The starting design is an antibody Fv set against a site made of helices and strands on an L-asparaginase from Prolixibacteraceae. All structures and outcomes here come from computation, not measurement, so the predicted effects on binding may be mistaken.

Target sequence: MRRTFVLSVILSLFFINGFAQEKITKSEKEHILSLLDKQAEAWNEGNLEKFMETYWKSDKLVFMGSRGPTYGWQATLDSYKKGYPDKTAMGHLKFKILDLNKIDTNTVFLIGRYELTREIGDLAGHFTLVIQMIDGEWVIISDHSSGES

Starting design: VH: EVQLQESGPSLVKPSQTLSLTCSVTGDSITTDRWSWIRKFPGNKLEYMGYINYFGYTYYHPSLKSRISITRDTSKNQYYLQLNSVTTEDTATYYCASEFDDVWGAGTTVTVSS VL: DIVLTQSPATLSVTPGDSVSLSCRASQSVSTWLHWYQQKSHESPRLLIKYAKTLESGIPSRFSGSGSGTDFTLSINSVETEDFGMYFCQQVKSKLFTFGGGTKLEIK

Folding the sequences together gives this model.
Amino acid sequence: MRRTFVLSVILSLFFINGFAQEKITKSEKEHILSLLDKQAEAWNEGNLEKFMETYWKSDKLVFMGSRGPTYGWQATLDSYKKGYPDKTAMGHLKFKILDLNKIDTNTVFLIGRYELTREIGDLAGHFTLVIQMIDGEWVIISDHSSGES
Amino acid sequence: EVQLQESGPSLVKPSQTLSLTCSVTGDSITTDRWSWIRKFPGNKLEYMGYINYFGYTYYHPSLKSRISITRDTSKNQYYLQLNSVTTEDTATYYCASEFDDVWGAGTTVTVSS
Amino acid sequence: DIVLTQSPATLSVTPGDSVSLSCRASQSVSTWLHWYQQKSHESPRLLIKYAKTLESGIPSRFSGSGSGTDFTLSINSVETEDFGMYFCQQVKSKLFTFGGGTKLEIK
């Protein structure tokens, strides 16, 4: 009976520890918000190269738009340059965060809304980001953006 | 469509704490930065501060010792507290969404003995 | 703090006149400047965003121009409904600031 009680207490402590979830910290939340603010600032300066610094510099970067996936950092930059050839096409970007969840120790999932204010016509839509800590920095590894019809 | 409504006392005595509520509908207060702004009798507007997506605040430096902005996500409300008020705090107080640039109708607060 | 200075403080005009309102920033805000209209006993209404982009539903007689430190709101052929207060707001800094306002009143 004493051995059964000790085993039950040990199992309870093990299960409690085994089910403890990592939470996104205050510092991590601030860094991820800073990442998005930096991205919007670079866009609003008309600087696509600086904008792309928030993305993972890898051939494995995924950008998903209406035409399907684009793979790689350079291909994604080239696609942005084609779609947004000047400041008039880029306009003014603002966003808001709708949801932010930790997937694992170094990975978060973000849902957001964007608006582009442009003289040639406003754009708006939603996006999801997978953001991962790589080499001491939070970077976007997957971006799926949609437009409003 | 996001809508904001201010509520609270219209009269507060000097040295007391002014407390206001902003009730938000049409959006969650966890999805934006939410502001307090006031308009003085001479039509001067002052941005007082905000509470963000995560409940973190930023305050106008001139108010930092007296202001507190808090929220209750379960009620979808956020709050202004301004301590140690004087007659110079008499103003119309607005709450606003920063993303949508939408303001409440405002509530006028008079600080008088 | 980024200080915004609006001039003139008051403009008295007749309906049909064209007017320009000035907003000057103490340091560059690039194009990060909004214009609001506020009529008596109403909340401020956004007119122009990012210096020159007309908000949806705002009449085309309103226009904005400028960048950096000098900005102008123009009203071509003022209508009686246009009388009231006009404010500029900078949105470059996370601590937004407003100009002192220009009152547009009937002559």

Residues are numbered sequentially along each chain, not by an antibody scheme. Binder residues are labelled heavy or light.

CDR-H2 covers a helix and the neighbouring strand. Heavy Tyr53 lies against target Leu33, Lys96 and Ile97, heavy Phe54 against Lys29, Leu33 and Leu100, and heavy Tyr56 against Lys26 and Glu30. In CDR-H1, heavy Thr31 rests on target Leu98, while heavy Asp27 and Arg33 form salt bridges with target Lys96 and Asp37 respectively.

From CDR-H3, heavy Phe99 lies across the target's strands, heavy Asp101 pairs with target Lys94, and heavy Asp100 sits near the like charge of target Glu115. The light chain covers target Asn44, His92, Thr117 and Glu119. Each candidate is built on the incumbent, the best design so far, and compared with it.

## Candidate 1: heavy 53 and 56

The edits are heavy Tyr53 to Asp and heavy Tyr56 to Thr, both in CDR-H2. Together they are predicted to be strongly deleterious, and the starting design remains the incumbent.

The model cannot place this candidate with confidence, so only the old contacts offer clues. Heavy Tyr53 covers target Leu33, Lys96 and Ile97, and an aspartate would bring a charge to that largely nonpolar surface. Threonine has much less reach than heavy Tyr56 toward target Lys26 and Glu30. Either edit, or both, could be responsible.

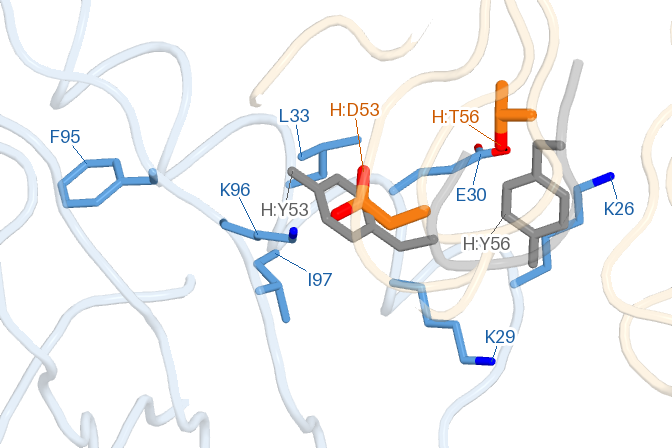
Heavy Tyr53 to Asp and Tyr56 to Thr, with old side chains in gray, new ones in orange and target residues, including Lys26, Glu30, Leu33 and Ile97, in blue. In every panel, a dashed line is a polar contact in that particular model; some don't hold up in repeat predictions, and the text doesn't count them.

## Candidate 2: heavy 101

Heavy Asp101 to Asn, in CDR-H3, is predicted to be neutral, and the edit is not kept.

The aspartate forms a salt bridge with target Lys94, which the similarly shaped but uncharged asparagine only grazes. The bridge therefore seems to contribute little, perhaps because water competes well for both charged groups.

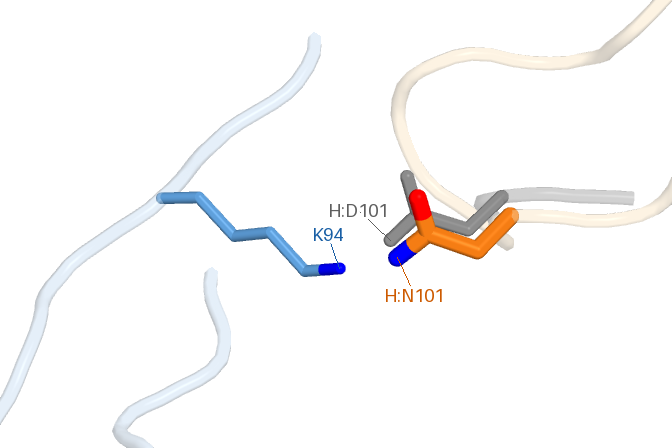
Heavy Asp101 to Asn beside target Lys94.

## Candidate 3: heavy 54

With heavy Phe54 to Met in CDR-H2, the design is far less likely to bind, by the model. The incumbent stands.

The phenyl ring sits among target Leu33, Leu100 and Lys29, whereas the methionine version has no reliable placement. Both side chains are nonpolar, which suggests that this patch needs the shape of a flat, rigid ring as well as hydrophobicity.

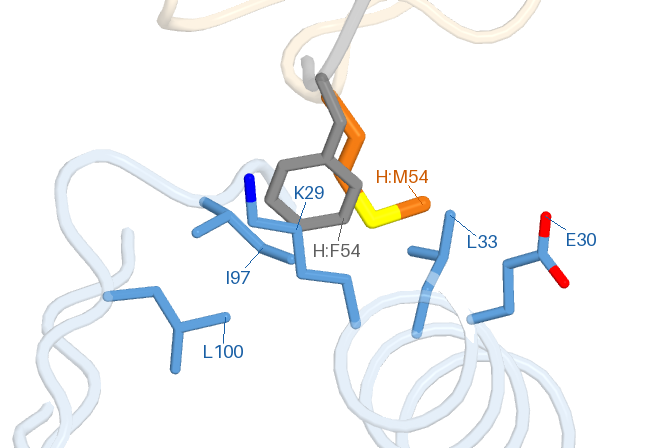
Heavy Phe54 to Met, overlaid on the earlier design's pose, with target Lys29, Leu33, Ile97 and Leu100.

## Candidate 4: heavy 31

Heavy Thr31 to Ser, in CDR-H1, is predicted to be beneficial. This candidate becomes the incumbent.

Threonine packs against target Leu98, while serine, a methyl group smaller, only brushes Lys96, Ile97 and Leu98. No firm new contact explains the gain. Possibly the unbranched side chain lets the loop settle more easily against the strand.

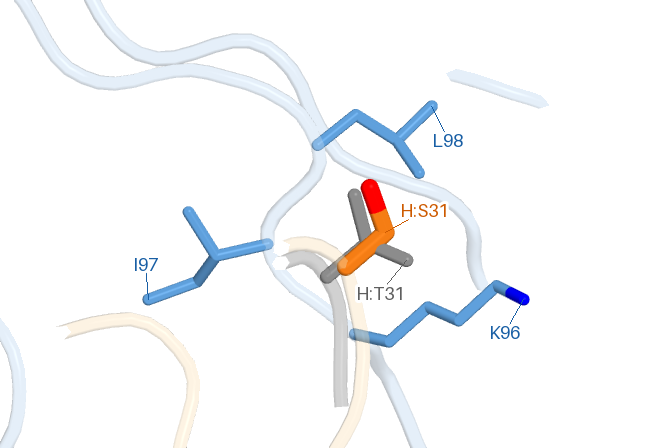
Heavy Thr31 to Ser next to target Lys96, Ile97 and Leu98.

## Candidate 5: heavy 31 and 32

This candidate combines heavy Ser31 to Gly with heavy Asp32 to Tyr in CDR-H1. Predicted affinity is much lower, and neither edit carries forward.

In the incumbent, heavy Ser31 lightly touches target residues 96 to 98, and heavy Asp32 has no consistent partner on the target. After the edits, the binding position is uncertain. Glycine may loosen the loop, or the bulky tyrosine may distort it, but the pair cannot show which.

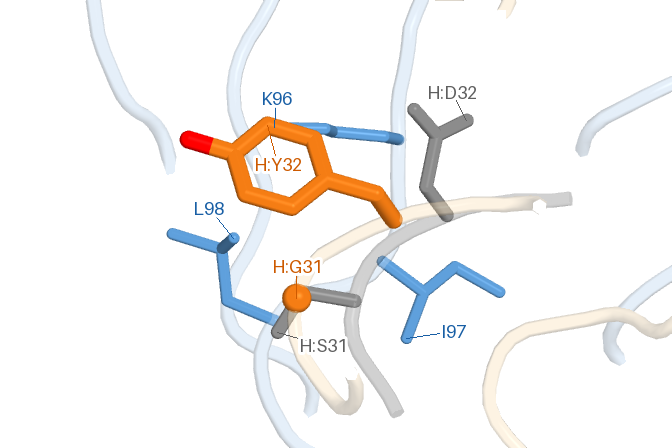
Heavy Ser31 to Gly and Asp32 to Tyr, overlaid on the earlier design's pose, near target Lys96, Ile97 and Leu98.

## Candidate 6: heavy 99

Heavy Phe99 to Tyr, in CDR-H3, leaves the design less likely to bind, by the model, and is dropped.

Both residues make a backbone hydrogen bond to target Lys94 and pack against Lys94, Phe95, Lys96, Arg113 and Glu115. Tyrosine even adds a hydrogen bond to Glu115, so the contacts alone do not account for the loss. One reading is that stripping water from the hydroxyl and the carboxylate costs more than their new bond repays.

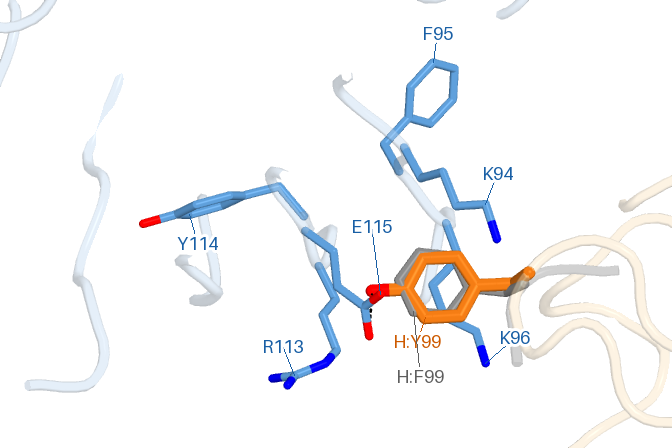
Heavy Phe99 to Tyr among target Lys94, Phe95, Lys96, Arg113 and Glu115.

## Candidate 7: heavy 32

The edit is heavy Asp32 to Thr, in CDR-H1. It is predicted to be strongly deleterious, so the aspartate stays.

Although heavy Asp32 makes no lasting contact with the target, replacing it alone leaves the model unsure where the Fv sits. The aspartate may hold CDR-H1 in shape, positioning neighbours such as heavy Arg33. That would also fit candidate 5, which removes the same residue.

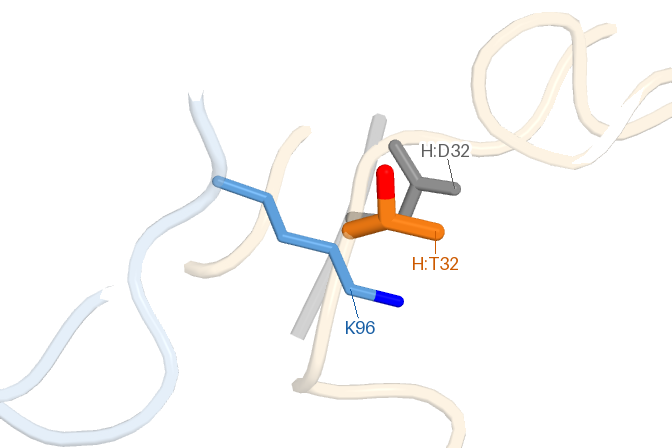
Heavy Asp32 to Thr, overlaid on the earlier design's pose, with target Lys96.

## Candidate 8: heavy 56 and light 55

Heavy Tyr56 to Phe in CDR-H2 comes with light Glu55 to Asp in CDR-L2. Predicted affinity is higher, and both edits pass into the new incumbent.

Going in, heavy Tyr56 lies against target Lys26 and Lys29. Phenylalanine keeps that packing and extends it to Glu30, while heavy Phe54 picks up target Ile97. Without its hydroxyl, the ring may sit more snugly on the hydrocarbon stems of the helix's charged side chains. Light 55 has no regular target contact as either residue. The visible changes are thus in CDR-H2, but the gain belongs to the pair, since neither edit is tried alone.

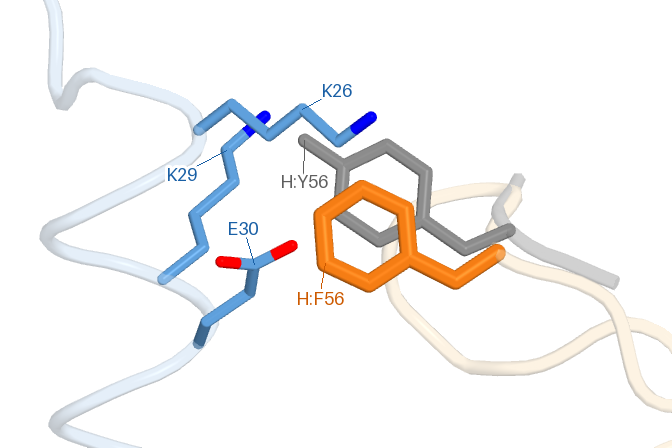
Heavy Tyr56 to Phe against target Lys26, Lys29 and Glu30.

## Candidate 9: heavy 30 and light 50

Heavy Thr30 to Met in CDR-H1 is paired with light Tyr50 to Phe in CDR-L2. By the model, the result is much less likely to bind, and the incumbent is unchanged.

Heavy 30 only skims target Ile97 before and after, and either ring at light 50 rests on target His92 and Thr117. What disappears is the packing of heavy Ser31 on target Leu98, which the incumbent now has. Methionine may shift CDR-H1, or the tyrosine hydroxyl may suit its polar surroundings, but the contacts say little about so large a drop.

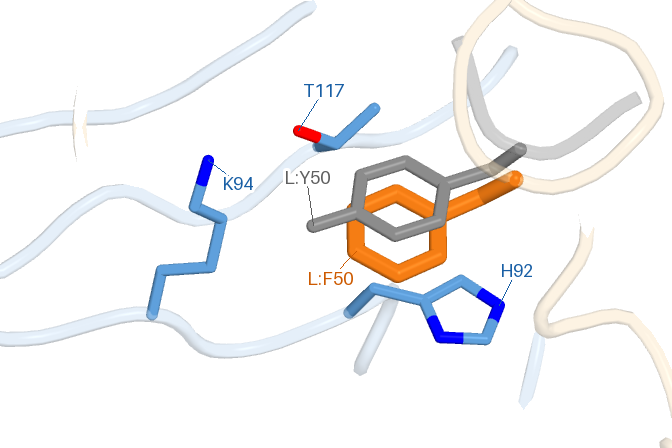
Light Tyr50 to Phe with target His92, Lys94 and Thr117.

## Candidate 10: heavy 99 and light 52

The edits are heavy Phe99 to His in CDR-H3 and light Lys52 to Arg in CDR-L2. Predicted affinity falls sharply, and both are discarded.

No dependable pose emerges. Histidine offers a smaller, more polar ring where heavy Phe99 spans the target's strands, and so may pack less well. Arginine keeps the charge with which light Lys52 bridges to target Glu119, but changes its shape and reach. The two effects cannot be separated.

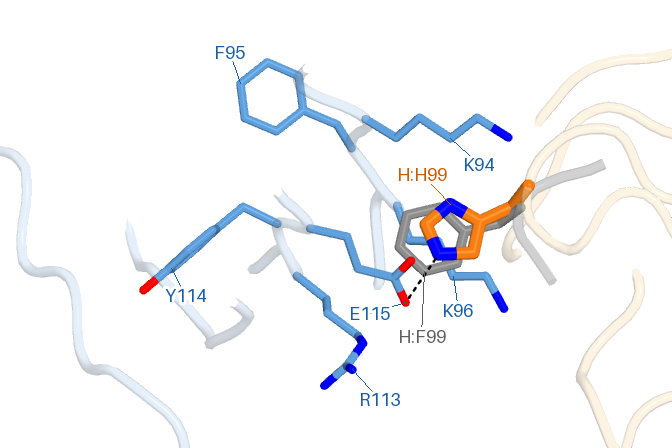
Heavy Phe99 to His with target Lys94, Phe95, Lys96, Arg113 and Glu115.

## Candidate 11: heavy 54 and 99

Heavy Phe54 to Tyr in CDR-H2 and heavy Phe99 to Ser in CDR-H3 are together predicted to be highly deleterious. The incumbent keeps both phenylalanines.

Here too the model finds no convincing way to seat the Fv. Tyrosine would bring a hydroxyl to the nonpolar patch around target Leu33, Ile97 and Leu100. Serine removes the whole ring that covers target Lys94 to Lys96, Arg113 and Glu115. That is the more drastic change chemically, though its share of the loss is unknown.

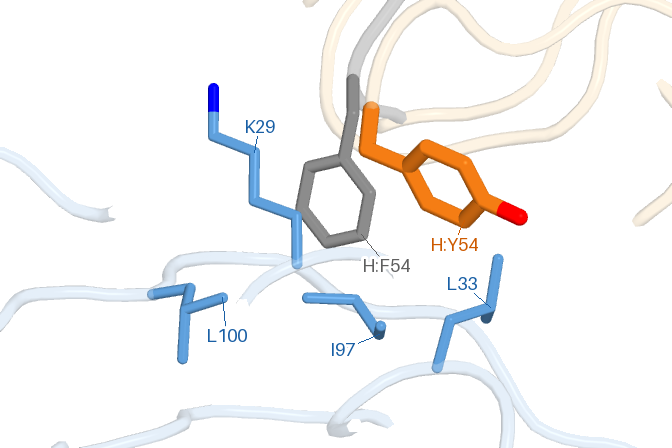
Heavy Phe54 to Tyr, overlaid on the earlier design's pose, with target Lys29, Leu33, Ile97 and Leu100.

## Candidate 12: heavy 58

Heavy Tyr58 to Lys, in CDR-H2, gives lower predicted affinity and is not adopted.

Neither side chain is in steady touch with the target, so the contacts offer no explanation. Tyrosine may support the CDR-H2 hairpin, or an added positive charge may be unwelcome near a site rich in lysines.

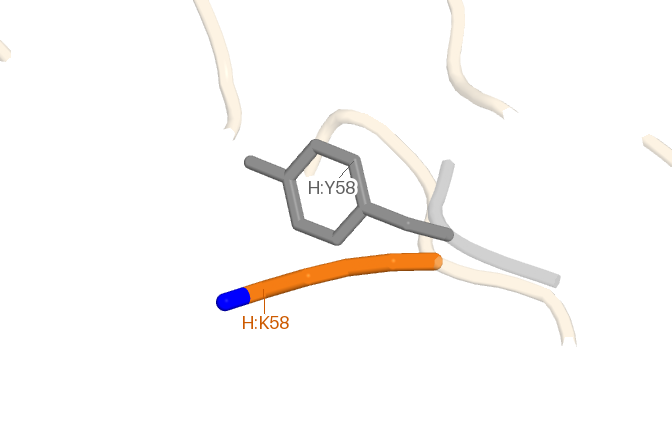
Heavy Tyr58 to Lys, with no target residue close enough to be drawn.

## Candidate 13: light 53

Light Thr53 to Ile, in CDR-L2, leaves predicted affinity about the same. The incumbent retains threonine.

Threonine rests on target Thr117, and isoleucine reaches Arg118 and Glu119 as well. The wider contact brings no evident return, plausibly because a nonpolar side chain gains little against a charged edge of the site.

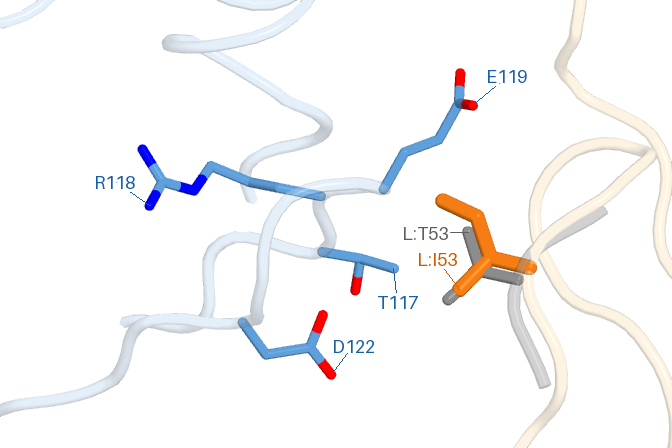
Light Thr53 to Ile beside target Thr117, Arg118, Glu119 and Asp122.

## Candidate 14: heavy 54

With heavy Phe54 to Trp in CDR-H2, binding is less likely, by the model. The edit is set aside.

Like phenylalanine, tryptophan packs against target Lys29, Leu33, Ile97 and Leu100, but neighbouring heavy Tyr53 loses its contact with Leu33. The larger ring appears to crowd its neighbour. Taken with the methionine result, this suggests that the patch suits an aromatic ring of phenylalanine's size.

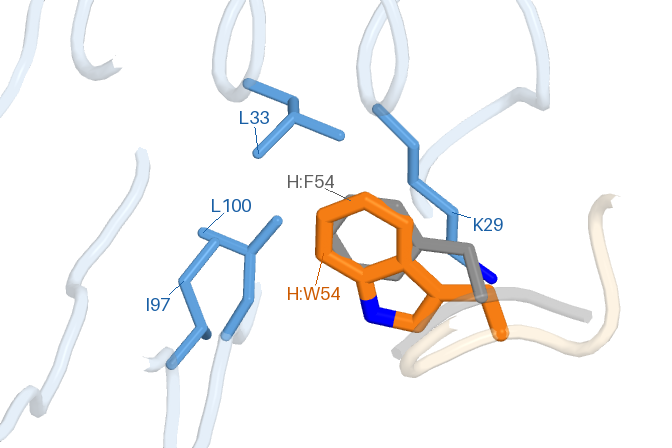
Heavy Phe54 to Trp among target Lys29, Leu33, Ile97 and Leu100.

## Candidate 15: heavy 31 and 58

This candidate joins heavy Ser31 to Thr in CDR-H1 with heavy Tyr58 to Lys in CDR-H2. The combination is predicted to be deleterious, and the incumbent holds.

Serine and threonine both rest on target Leu98, and heavy 58 again has no stable target contact. The outcome agrees with candidate 4, which favors serine, and with candidate 12, where lysine alone lowers predicted affinity. It does not show how much the return to threonine adds.

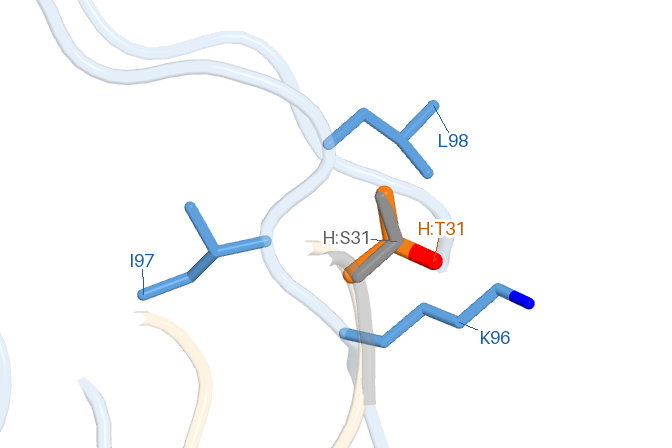
Heavy Ser31 to Thr near target Lys96, Ile97 and Leu98.

## Candidate 16: heavy 31 and 53

Heavy Ser31 to Asp in CDR-H1 accompanies heavy Tyr53 to Phe in CDR-H2. Predicted affinity is far lower, and neither edit is kept.

The candidate's placement is too uncertain to yield contacts. In the incumbent, heavy Tyr53 packs against target Leu33, Lys96 and Ile97 and also hydrogen bonds to the backbone of Phe95. Phenylalanine lacks the hydroxyl for such a bond, while aspartate at heavy 31 would put a charge against target Leu98. Either could unsettle the interface.

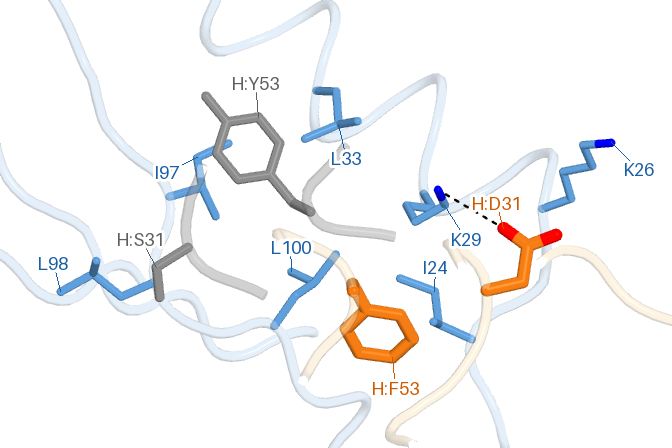
Heavy Tyr53 to Phe and Ser31 to Asp, with target residues including Leu33, Ile97, Leu98 and Leu100.

## The resulting design

The best design overall is candidate 8, which carries heavy Thr31 to Ser, heavy Tyr56 to Phe and light Glu55 to Asp. Its predicted affinity is higher than the starting design's, and its interface is modelled with confidence.

Final design: VH: EVQLQESGPSLVKPSQTLSLTCSVTGDSITSDRWSWIRKFPGNKLEYMGYINYFGFTYYHPSLKSRISITRDTSKNQYYLQLNSVTTEDTATYYCASEFDDVWGAGTTVTVSS VL: DIVLTQSPATLSVTPGDSVSLSCRASQSVSTWLHWYQQKSHESPRLLIKYAKTLDSGIPSRFSGSGSGTDFTLSINSVETEDFGMYFCQQVKSKLFTFGGGTKLEIK

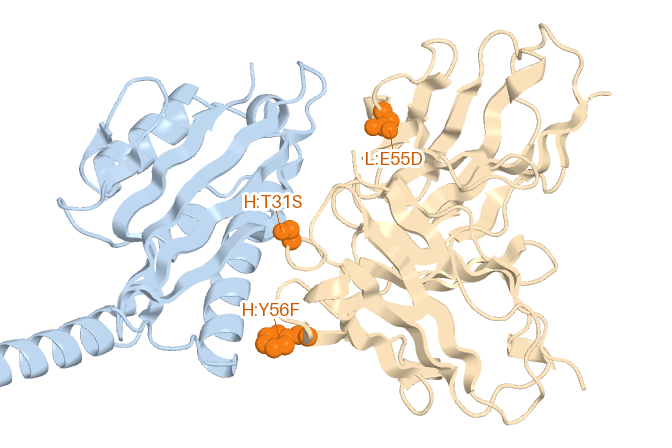
The whole final complex, with the target in pale blue, the binder in pale orange and side chains that differ from the start as orange spheres.

## What this target wants

The predictions favor an interface carried by heavy-chain aromatic rings. Phenylalanine is preferred at heavy 54, on target Leu33, Ile97 and Leu100, and at heavy 99, across the strands around Lys94 and Glu115. Tyrosine at heavy 53, which can bond to the target backbone, and phenylalanine at heavy 56, along the helix, are also favored, although the evidence for both comes from paired edits. At heavy 31, beside target Leu98, a small, neutral serine does best.

Around this core, the modelled complex pairs heavy Asp27 with target Lys96, heavy Arg33 with Asp37, light Lys52 with Glu119 and light Lys49 with Asp122. Light Trp32 and Tyr50 cover target His92. None of these residues is edited alone, so their individual worth is unknown. Heavy 101 tolerates asparagine and light 53 tolerates isoleucine, with no predicted gain.

The predictions argue against a flexible or oversized side chain at heavy 54, an added hydroxyl at heavy 99, and replacing heavy Asp32 or Tyr58 simply because they lack steady target contacts. Here they favor rings that fit and loops left intact over extra contacts for their own sake.